Client: The target is a HlyD family secretion protein from Tolumonas. What is the site like?

Consultant: It spans strands, loops and a short helical stretch, mixing aromatic rings and prolines with charged patches.

Client: Here is the target: MRKYIPLFAALGLSACQPATENTLPGYVEGDYIRIATPVAGYLRELAVSEGQQVQTGQPLFRLESSEVSSNQQAAQATLKKAQAQAADLSKGKRSEEIASLNAQLGTAQAALRLSEQELLRQQRLRKQGFSNQATLDLAISSRSQAEGKVRDLKAQLALAVQAARSDLREAAQADITAAEAQFSHAGWLQAQTAPTSPVTATVEETLYQLGEWIPAGSPVVTLLAPEAVKIRFYIPETALATIKAGQNIAISCDGCKATIPARISFIASNAEYTPPVIYSKENRAKLVFMVEARPLDTSTFPLHPGQPVAVALSPTEQ

And the starting minibinder, our first reference: DFSRERAYYYYDLFLFLYKLGEIEPAYRILKYLYKYFDNPEFRRFFGREYEKLKKIYRKYERRR

Computed backbone of the complex, before any changes:
Amino acid sequence: MRKYIPLFAALGLSACQPATENTLPGYVEGDYIRIATPVAGYLRELAVSEGQQVQTGQPLFRLESSEVSSNQQAAQATLKKAQAQAADLSKGKRSEEIASLNAQLGTAQAALRLSEQELLRQQRLRKQGFSNQATLDLAISSRSQAEGKVRDLKAQLALAVQAARSDLREAAQADITAAEAQFSHAGWLQAQTAPTSPVTATVEETLYQLGEWIPAGSPVVTLLAPEAVKIRFYIPETALATIKAGQNIAISCDGCKATIPARISFIASNAEYTPPVIYSKENRAKLVFMVEARPLDTSTFPLHPGQPVAVALSPTEQ
Amino acid sequence: DFSRERAYYYYDLFLFLYKLGEIEPAYRILKYLYKYFDNPEFRRFFGREYEKLKKIYRKYERRR
């Protein structure tokens, strides 16, 4: 701050003019919207200029960022990988476990075929009188046991096939969902390299030139919406008791055909010291308080940021 | 001459804000005076001071 003082040589003693009676000096200010991006890059395109009107959704600028583009490509590749792994699992992973159960089933089926042959043999021998009922009952029981073993292994095989597919497919689907989220996030970051206006506003500043490096979070364009215009002025401590938030005041300016009604929206709690020239007729430094007011009608008067105004504290009766 | 008297008055408002450290409003008042004040001598003075303060303002805003 102190290094700014030498920049402003005195203009002359006749510059000290008192304020008009019952008015205070003020200036036009605004609640500016500062447009930045969450990523760094080179300014490749600046689609707006200072003083230009923009509408909601209108492009403002575009950054070039190899990092953002590379990250989006990487996220896309990860999504493709997750999709391919899920597709591969639909072909039936864990073939060694299934092959082992199939081999056991094959052995049990061979044992069943043997027991069926033996049963048939014992049925013929019993009919011919060369065998007793006990031997036939043993063959019946043996075939029944072998049949049960085949059913058990078929059930085990069916369960193993279903359980492996279900668990692995659920895991693969979760991986796809995670990769889709990352790809969506990378796409959002890519979109942030080319922001659009969030509101209808005037472009007040462009803070960078084409080709400049812009750090993440650094404002590039400053916007002011008509509804965000405000008047700032300073009131002496001795007059502070005469005002309150919500009070109507009148604004005038050199280019204004009529006074502009405004309403006090904020009174600062901290005082500042002024030079006596602007806010005091007594040639002493005085305590002043910053006051903000908003025009009641934001649509009809071309107030420019930084434009000086005169503020009348008397209530306007309409 | 009426606009000259107004420019002196508003230049004092600028100096007050600058001494308070209110860089953004100080910058915007000086920018306004440079653009709309019709006296050539003061426009040259305001032009030089505006360009100096513009650099300070841009550094200030870029670091937000």
């Amino acid at each position: 701050m102190r290094k700014y003082i030498p920049l402003f040589a005195a203009l002359g003693l006749s510059a000290c003019q008192p304020a008009t009676e019952n008015t205070l000096p003020g200036y036009v200010e605004g609640d500016y919207i500062r447009i930045a991006t969450p990523v760094a890059g080179y300014l490749r395109e600046l689609a707006v200029s200072e003083g230009q009107q923009v509408q909601t959704g209108q492009p403002l600028f575009r950054l070039e960022s190899s990092e953002v583009s590379s990250n989006q490509q990487a996220a896309q590749a990860t999504l493709k990988k997750a999709q391919a792994q899920a597709a591969d699992l639909s072909k039936g992973k864990r073939s060694e476990e299934i092959a082992s159960l199939n081999a056991q089933l094959g052995t049990a089926q061979a044992a069943l075929r043997l027991s069926e042959q033996e049963l048939l043999r014992q049925q013929r021998l019993r009919k011919q009188g060369f065998s007793n009922q006990a031997t036939l009952d043993l063959a019946i029981s043996s075939r029944s046991q072998a049949e049960g073993k085949v059913r058990d292994l078929k059930a085990q095989l069916a369960l193993a096939v279903q359980a492996a597919r279900s668990d692995l497919r659920e895991a693969a689907q979760a991986d796809i969902t995670a990769a889709e989220a990352q790809f969506s996030h990378a796409g959002w970051l890519q979109a942030q390299t080319a922001p659009t206006s969030p509101v209808t506003a005037t472009v007040e500043e462009t803070l960078y030139q084409l080709g400049e490096w812009i750090p993440a979070g650094s404002p590039v364009v400053t916007l002011l919406a008509p509804e965000a215009v405000k008047i700032r002025f300073y009131i002496p401590e001795t007059a502070l008791a005469t005002i309150k938030a919500g009070q109507n005041i009148a604004i005038s300016c050199d280019g204004c055909k009529a006074t502009i009604p405004a309403r006090i929206s904020f009174i600062a709690s901290n005082a500042e010291y002024t030079p006596p020239v602007i806010y005091s007729k007594e040639n002493r430094a005085k305590l002043v308080f910053m006051v903000e007011a908003r025009p009641l009608d934001t649509s009809t008067f071309p107030l420019h940021p930084g434009q000086p105004v005169a503020v009348a504290l008397s209530p306007t009766e309409q | 001459d009426f606009s000259r008297e107004r420019a002196y008055y508003y230049y004092d408002l600028f100096l007050f804000l600058y001494k308070l450290g209110e860089i953004e409003p100080a910058y915007r008042i000086l920018k306004y005076l440079y653009k709309y004040f019709d006296n050539p001598e003061f426009r040259r003075f305001f032009g030089r001071e505006y360009e100096k303060l513009k650099k300070i303002y841009r550094k200030y805003e870029r670091r937000r």

Consultant: All structures, and all verdicts on binding, are computed rather than measured. Swapped residues are the binder's; the partners they touch are the target's.

Client: What about proline in place of Tyr18, isoleucine in place of Tyr32 and glutamate in place of Lys52?

Consultant: Tyr18 hydrogen-bonds to Ile5's backbone, Tyr32 lies against His304 and Gly306 through Pro308, and Lys52 grazes Leu7. Predicted affinity decreases sharply. No reliable pose emerges; proline may disrupt the first helix.

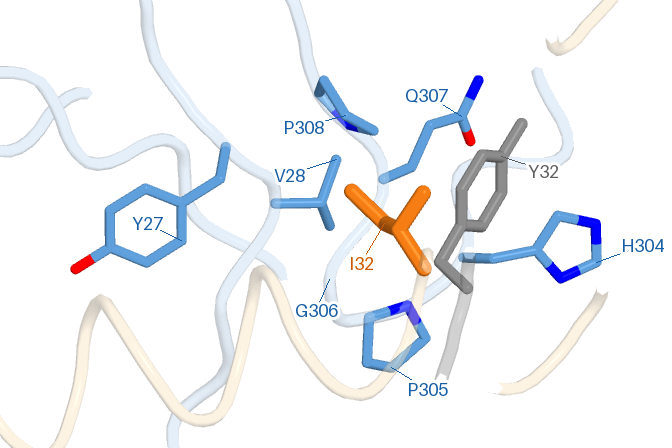
Isoleucine (orange) in place of Tyr32 (gray), overlaid on the reference pose near target His304 and Pro308 (blue). Here and below, any dashes link polar atoms that lie close in one sampled model; only those that persist from model to model count as bonds in the text.

Client: And glutamate in place of Tyr27, glutamine in place of Phe45 and aspartate in place of Glu49?

Consultant: Binder Tyr27 hydrogen-bonds to Glu205; the others touch Leu11 and Phe8, respectively. Predicted binding is greatly reduced. Placement is uncertain, but Glu205 might repel the new glutamate.

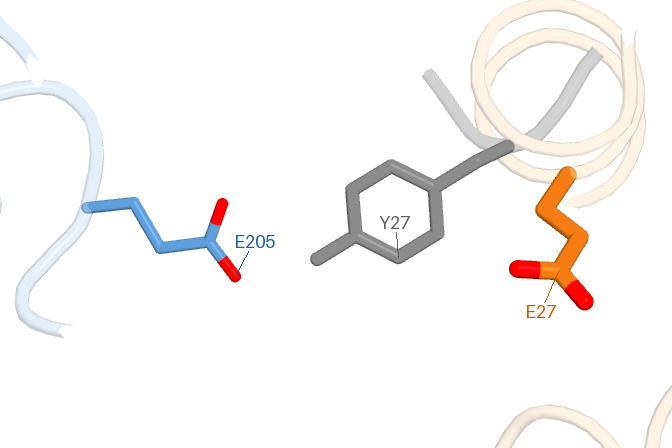
Glutamate in place of Tyr27, beside target Glu205.

Client: Valine in place of Leu13, arginine in place of Glu49 and methionine in place of Arg62?

Consultant: Leu13 touches target Tyr27, Glu49 touches Phe8, and Arg62 salt-bridges Glu212. The variant is far less likely to bind, by the model. The binder shifts, positions 13 and 49 disengage, and methionine rests against Leu207 and Tyr208 without the bridge. Each loss could contribute.

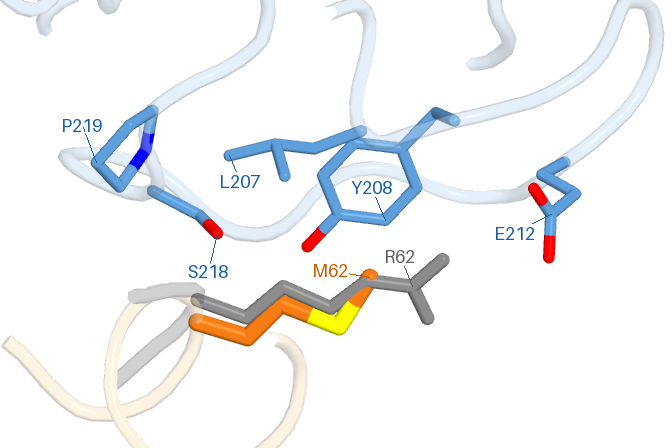
Methionine in place of Arg62, near target Leu207, Tyr208 and Glu212.

Client: Alanine in place of Leu13, glutamine in place of Leu17 and phenylalanine in place of Tyr36?

Consultant: Both leucines contact target Tyr27, Leu17 also meets Tyr234, and Tyr36 brushes His304. Predicted affinity decreases steeply, leaving no dependable pose. Smaller or polar side chains probably cover those rings poorly.

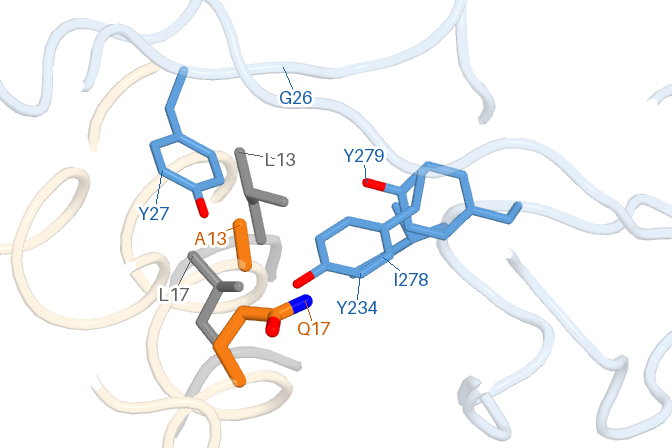
Alanine and glutamine in place of Leu13 and Leu17, overlaid on the reference pose near target Tyr27 and Tyr234.

Client: Leucine in place of Tyr11, aspartate in place of Gly21, glutamine in place of Arg28 and leucine in place of Tyr32?

Consultant: Tyr11 touches Leu11, Gly21 grazes Met1, Arg28 bonds with target Tyr32 and Glu205, and binder Tyr32 covers the His304 region. Predicted binding is much reduced, with no clear placement. This second aliphatic replacement at 32 suggests its ring matters, though neither swap is isolated.

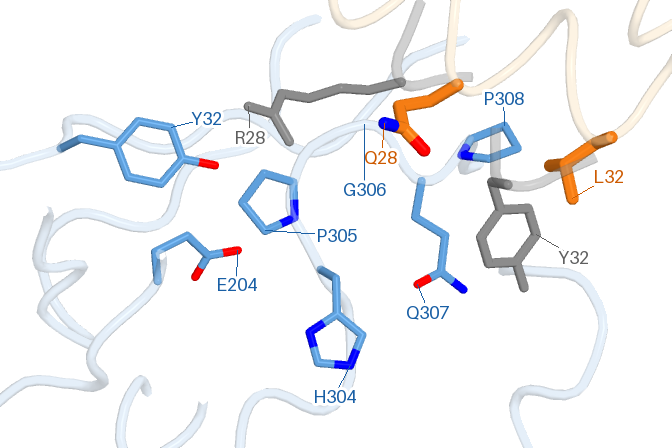
Glutamine and leucine in place of Arg28 and Tyr32, near target Tyr32 and His304.

Client: Tyrosine in place of Leu13, asparagine in place of Glu22 and glutamine in place of Ile23?

Consultant: Leu13 meets target Tyr27, Glu22 skims Arg232 and Tyr234, and Ile23 touches Met1. By the model, binding becomes far less likely. The pose is unresolved; tyrosine may crowd a space that fits leucine.

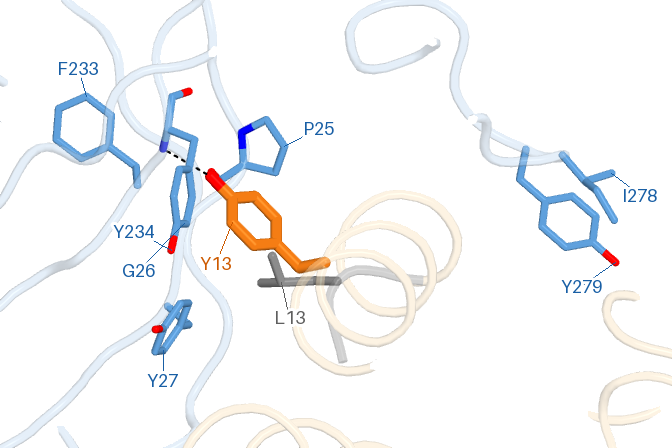
Tyrosine in place of Leu13, near target Tyr27 and Tyr279.

Client: Alanine in place of Asp12, leucine in place of Phe14, asparagine in place of Leu20 and lysine in place of Pro25?

Consultant: Asp12 contacts Ile278, Phe14 contacts Phe8, Leu20 meets Tyr234 and Glu272, and Pro25 meets target Tyr27. Predicted affinity decreases greatly. Without a trustworthy pose, lost nonpolar packing is only a guess.

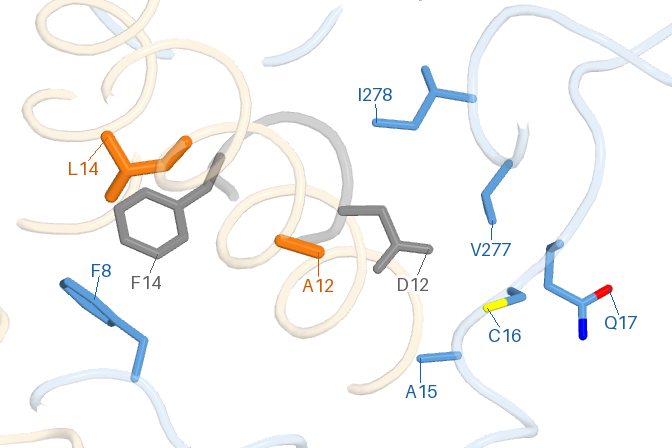
Alanine and leucine in place of Asp12 and Phe14, overlaid on the reference pose near target Ile278 and Phe8.

Client: Phenylalanine in place of Leu15, arginine in place of Glu22, glutamine in place of Glu24 and leucine in place of Arg58?

Consultant: Leu15 has no regular partner, Glu22 skims Arg232, Glu24 salt-bridges Arg34, and Arg58 hydrogen-bonds to the Thr206 and Leu207 backbone. Predicted binding is sharply reduced. No convincing pose forms, perhaps because charges match less well.

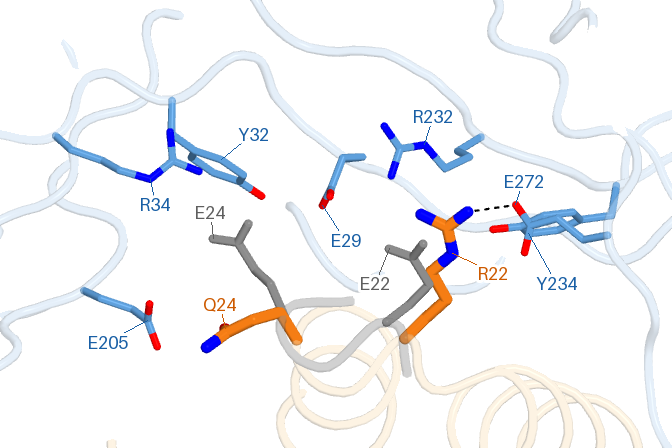
Arginine and glutamine in place of Glu22 and Glu24, near target Arg232 and Arg34.

Client: Alanine in place of Tyr11, tryptophan in place of Tyr27, alanine in place of Lys31 and methionine in place of Lys52?

Consultant: Tyr11 touches Leu11, Tyr27 bonds to Glu205, Lys31 bridges Glu50 and Glu205, and Lys52 grazes Leu7. This variant is much less likely to bind, by the model. The binder shifts and gains contacts elsewhere, but tryptophan only brushes Glu205 and the other replacements lack partners. Losing bonds to this acidic patch plausibly hurts.

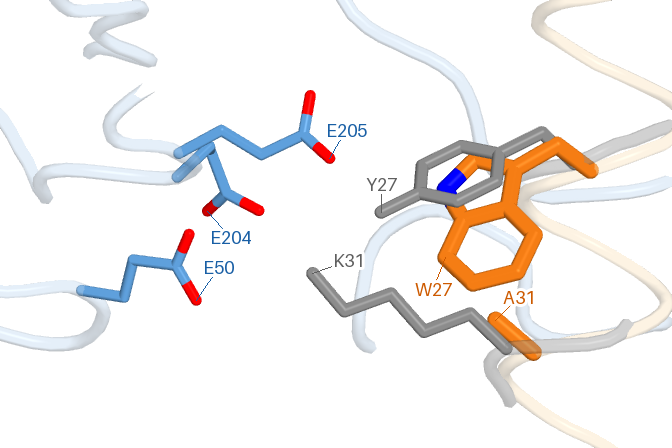
Alanine and tryptophan in place of Lys31 and Tyr27, near target Glu50 and Glu205.

Client: Lysine in place of Tyr10, alanine in place of Leu13, valine in place of Tyr27 and lysine in place of Arg64?

Consultant: In order, they touch target Pro308, Tyr27, Glu205, and Arg34 with Pro219. Predicted affinity decreases heavily, so the start remains the reference. Placement is unreliable; lost packing on two helices may be responsible.

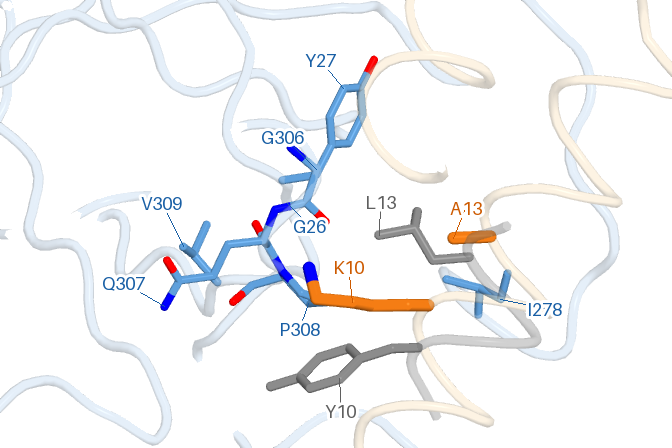
Lysine and alanine in place of Tyr10 and Leu13, overlaid on the reference pose near target Pro308 and Tyr27.

Client: Glutamate in place of Tyr9, tryptophan in place of Phe16, tyrosine in place of Arg28 and leucine in place of Phe45?

Consultant: Tyr9 touches Pro25, Phe16 meets Tyr234 and Thr274, Arg28 bonds with target Tyr32 and Glu205, and Phe45 touches Leu11. Predicted binding is improved, and this becomes the reference.

In a shifted pose, Trp16 also reaches Glu272, Pro275, Pro276 and Val288, and hydrogen-bonds to the Tyr273 and Thr274 backbone. Tyr28 lies against target Tyr32, Glu204 and Pro305, Glu9 meets Ile278, and Leu45 has no steady partner. Binder Tyr10 gains a bond to Val309's backbone. Tryptophan's larger ring and NH donor plausibly help, though no swap can be credited alone.

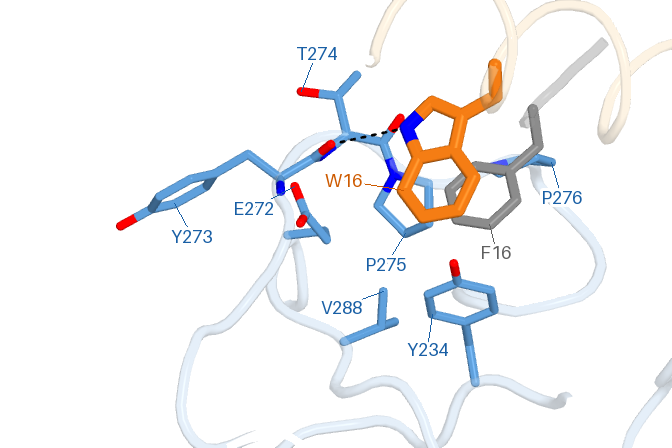
Tryptophan in place of Phe16, near target Tyr234, Thr274 and Pro276.

Client: Phenylalanine in place of Tyr10, lysine in place of Glu22 and phenylalanine in place of Arg62?

Consultant: Tyr10 hydrogen-bonds to the Gly26 and Val309 backbone, Glu22 skims Arg232, and Arg62 bonds with Leu207, Glu212 and Ser218. Predicted affinity decreases sharply. Both phenylalanines still pack but lose those bonds, while lysine grazes Glu272. Packing alone seems insufficient here.

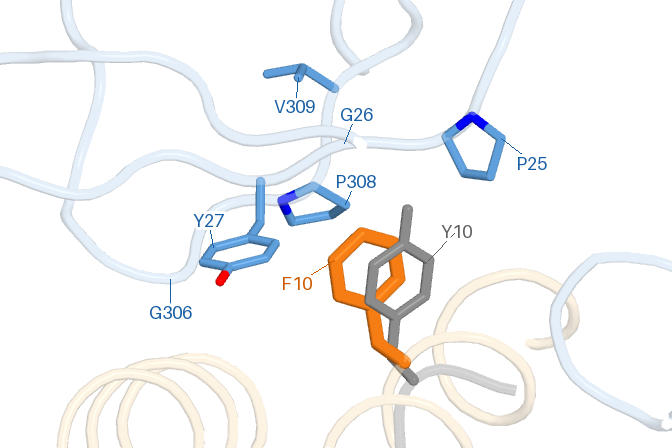
Phenylalanine in place of Tyr10, near target Gly26, Pro308 and Val309.

Client: Serine in place of Asp1, leucine in place of Phe2 and leucine in place of Tyr8?

Consultant: Asp1 brushes Asp254, Phe2 touches Pro308, and Tyr8 now lacks a partner. Predicted affinity increases, making this the reference. Ser1's backbone hydrogen-bonds to Asp254, Leu2 keeps the Pro308 contact, and Leu8 stays free. Binder Arg6 loses its bridge to Asp254, but removing a like charge nearby may compensate.

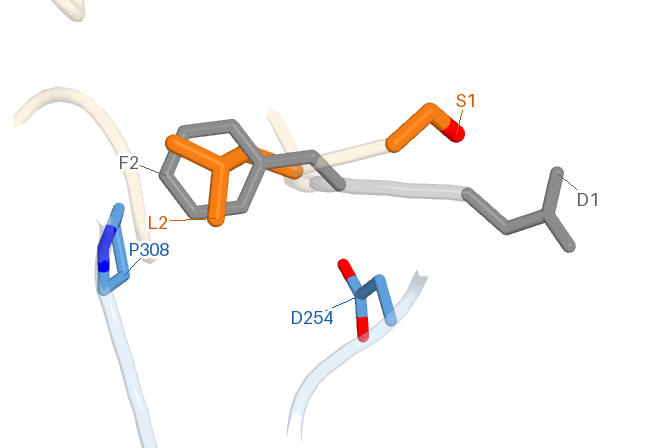
Leucine and serine in place of Phe2 and Asp1, near target Pro308 and Asp254.

Client: Threonine in place of Ser1, glutamine in place of Glu24, phenylalanine in place of Ile29 and isoleucine in place of Glu61?

Consultant: Ser1 bonds to Asp254, both glutamates salt-bridge Arg34, and Ile29 touches target Tyr27 and Gly306. Predicted binding is greatly reduced. Thr1 disengages and Phe29 meets target Tyr27 and Pro308. Gln24 and Ile61 still contact Arg34 but cannot balance its charge, a likely cost.

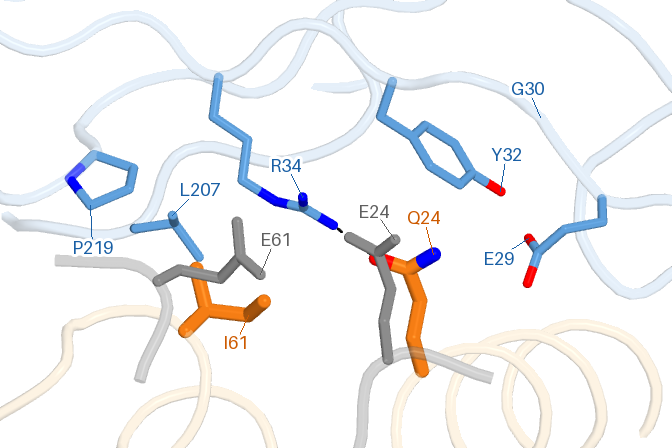
Glutamine and isoleucine in place of Glu24 and Glu61, near target Arg34 and Leu207.

Client: Which design comes out best?

Consultant: The one carrying Ser1, Leu2, Leu8, Glu9, Trp16, Tyr28 and Leu45. Its interface is confidently modelled, and predicted binding is much improved over the start: SLSRERALEYYDLFLWLYKLGEIEPAYYILKYLYKYFDNPEFRRLFGREYEKLKKIYRKYERRR

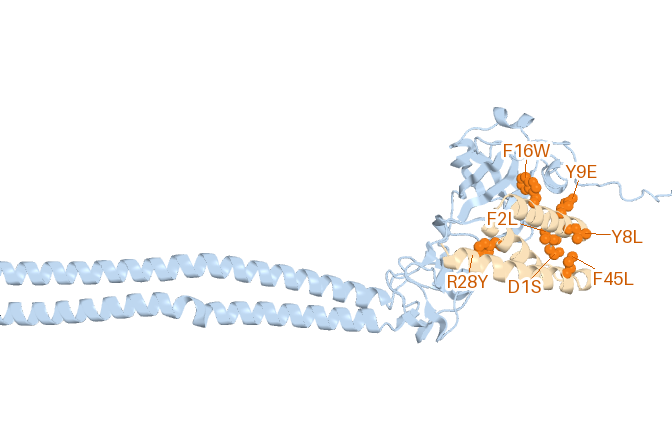
The final complex, with the target pale blue, the binder pale orange and changed side chains as orange spheres.

Client: What does this target want from a binder?

Consultant: Since swaps come in groups, individual preferences are inferred. The predictions favor a nonpolar center: binder Leu13, Leu17 and Ile29 around target Tyr27, with aromatics at 28 and 32 along the His304 to Pro308 stretch. At 10 and 16, they favor rings that also hydrogen-bond to target backbone.

Around that center, they favor complementary charges: binder Glu24 and Glu61 for Arg34, Lys31 and Arg58 for Glu50 and Glu205, Arg62 for Glu212, and a neutral serine beside Asp254. They disfavor neutralizing those bridges, resizing Leu13, removing Tyr10's hydroxyl or putting proline into the first helix.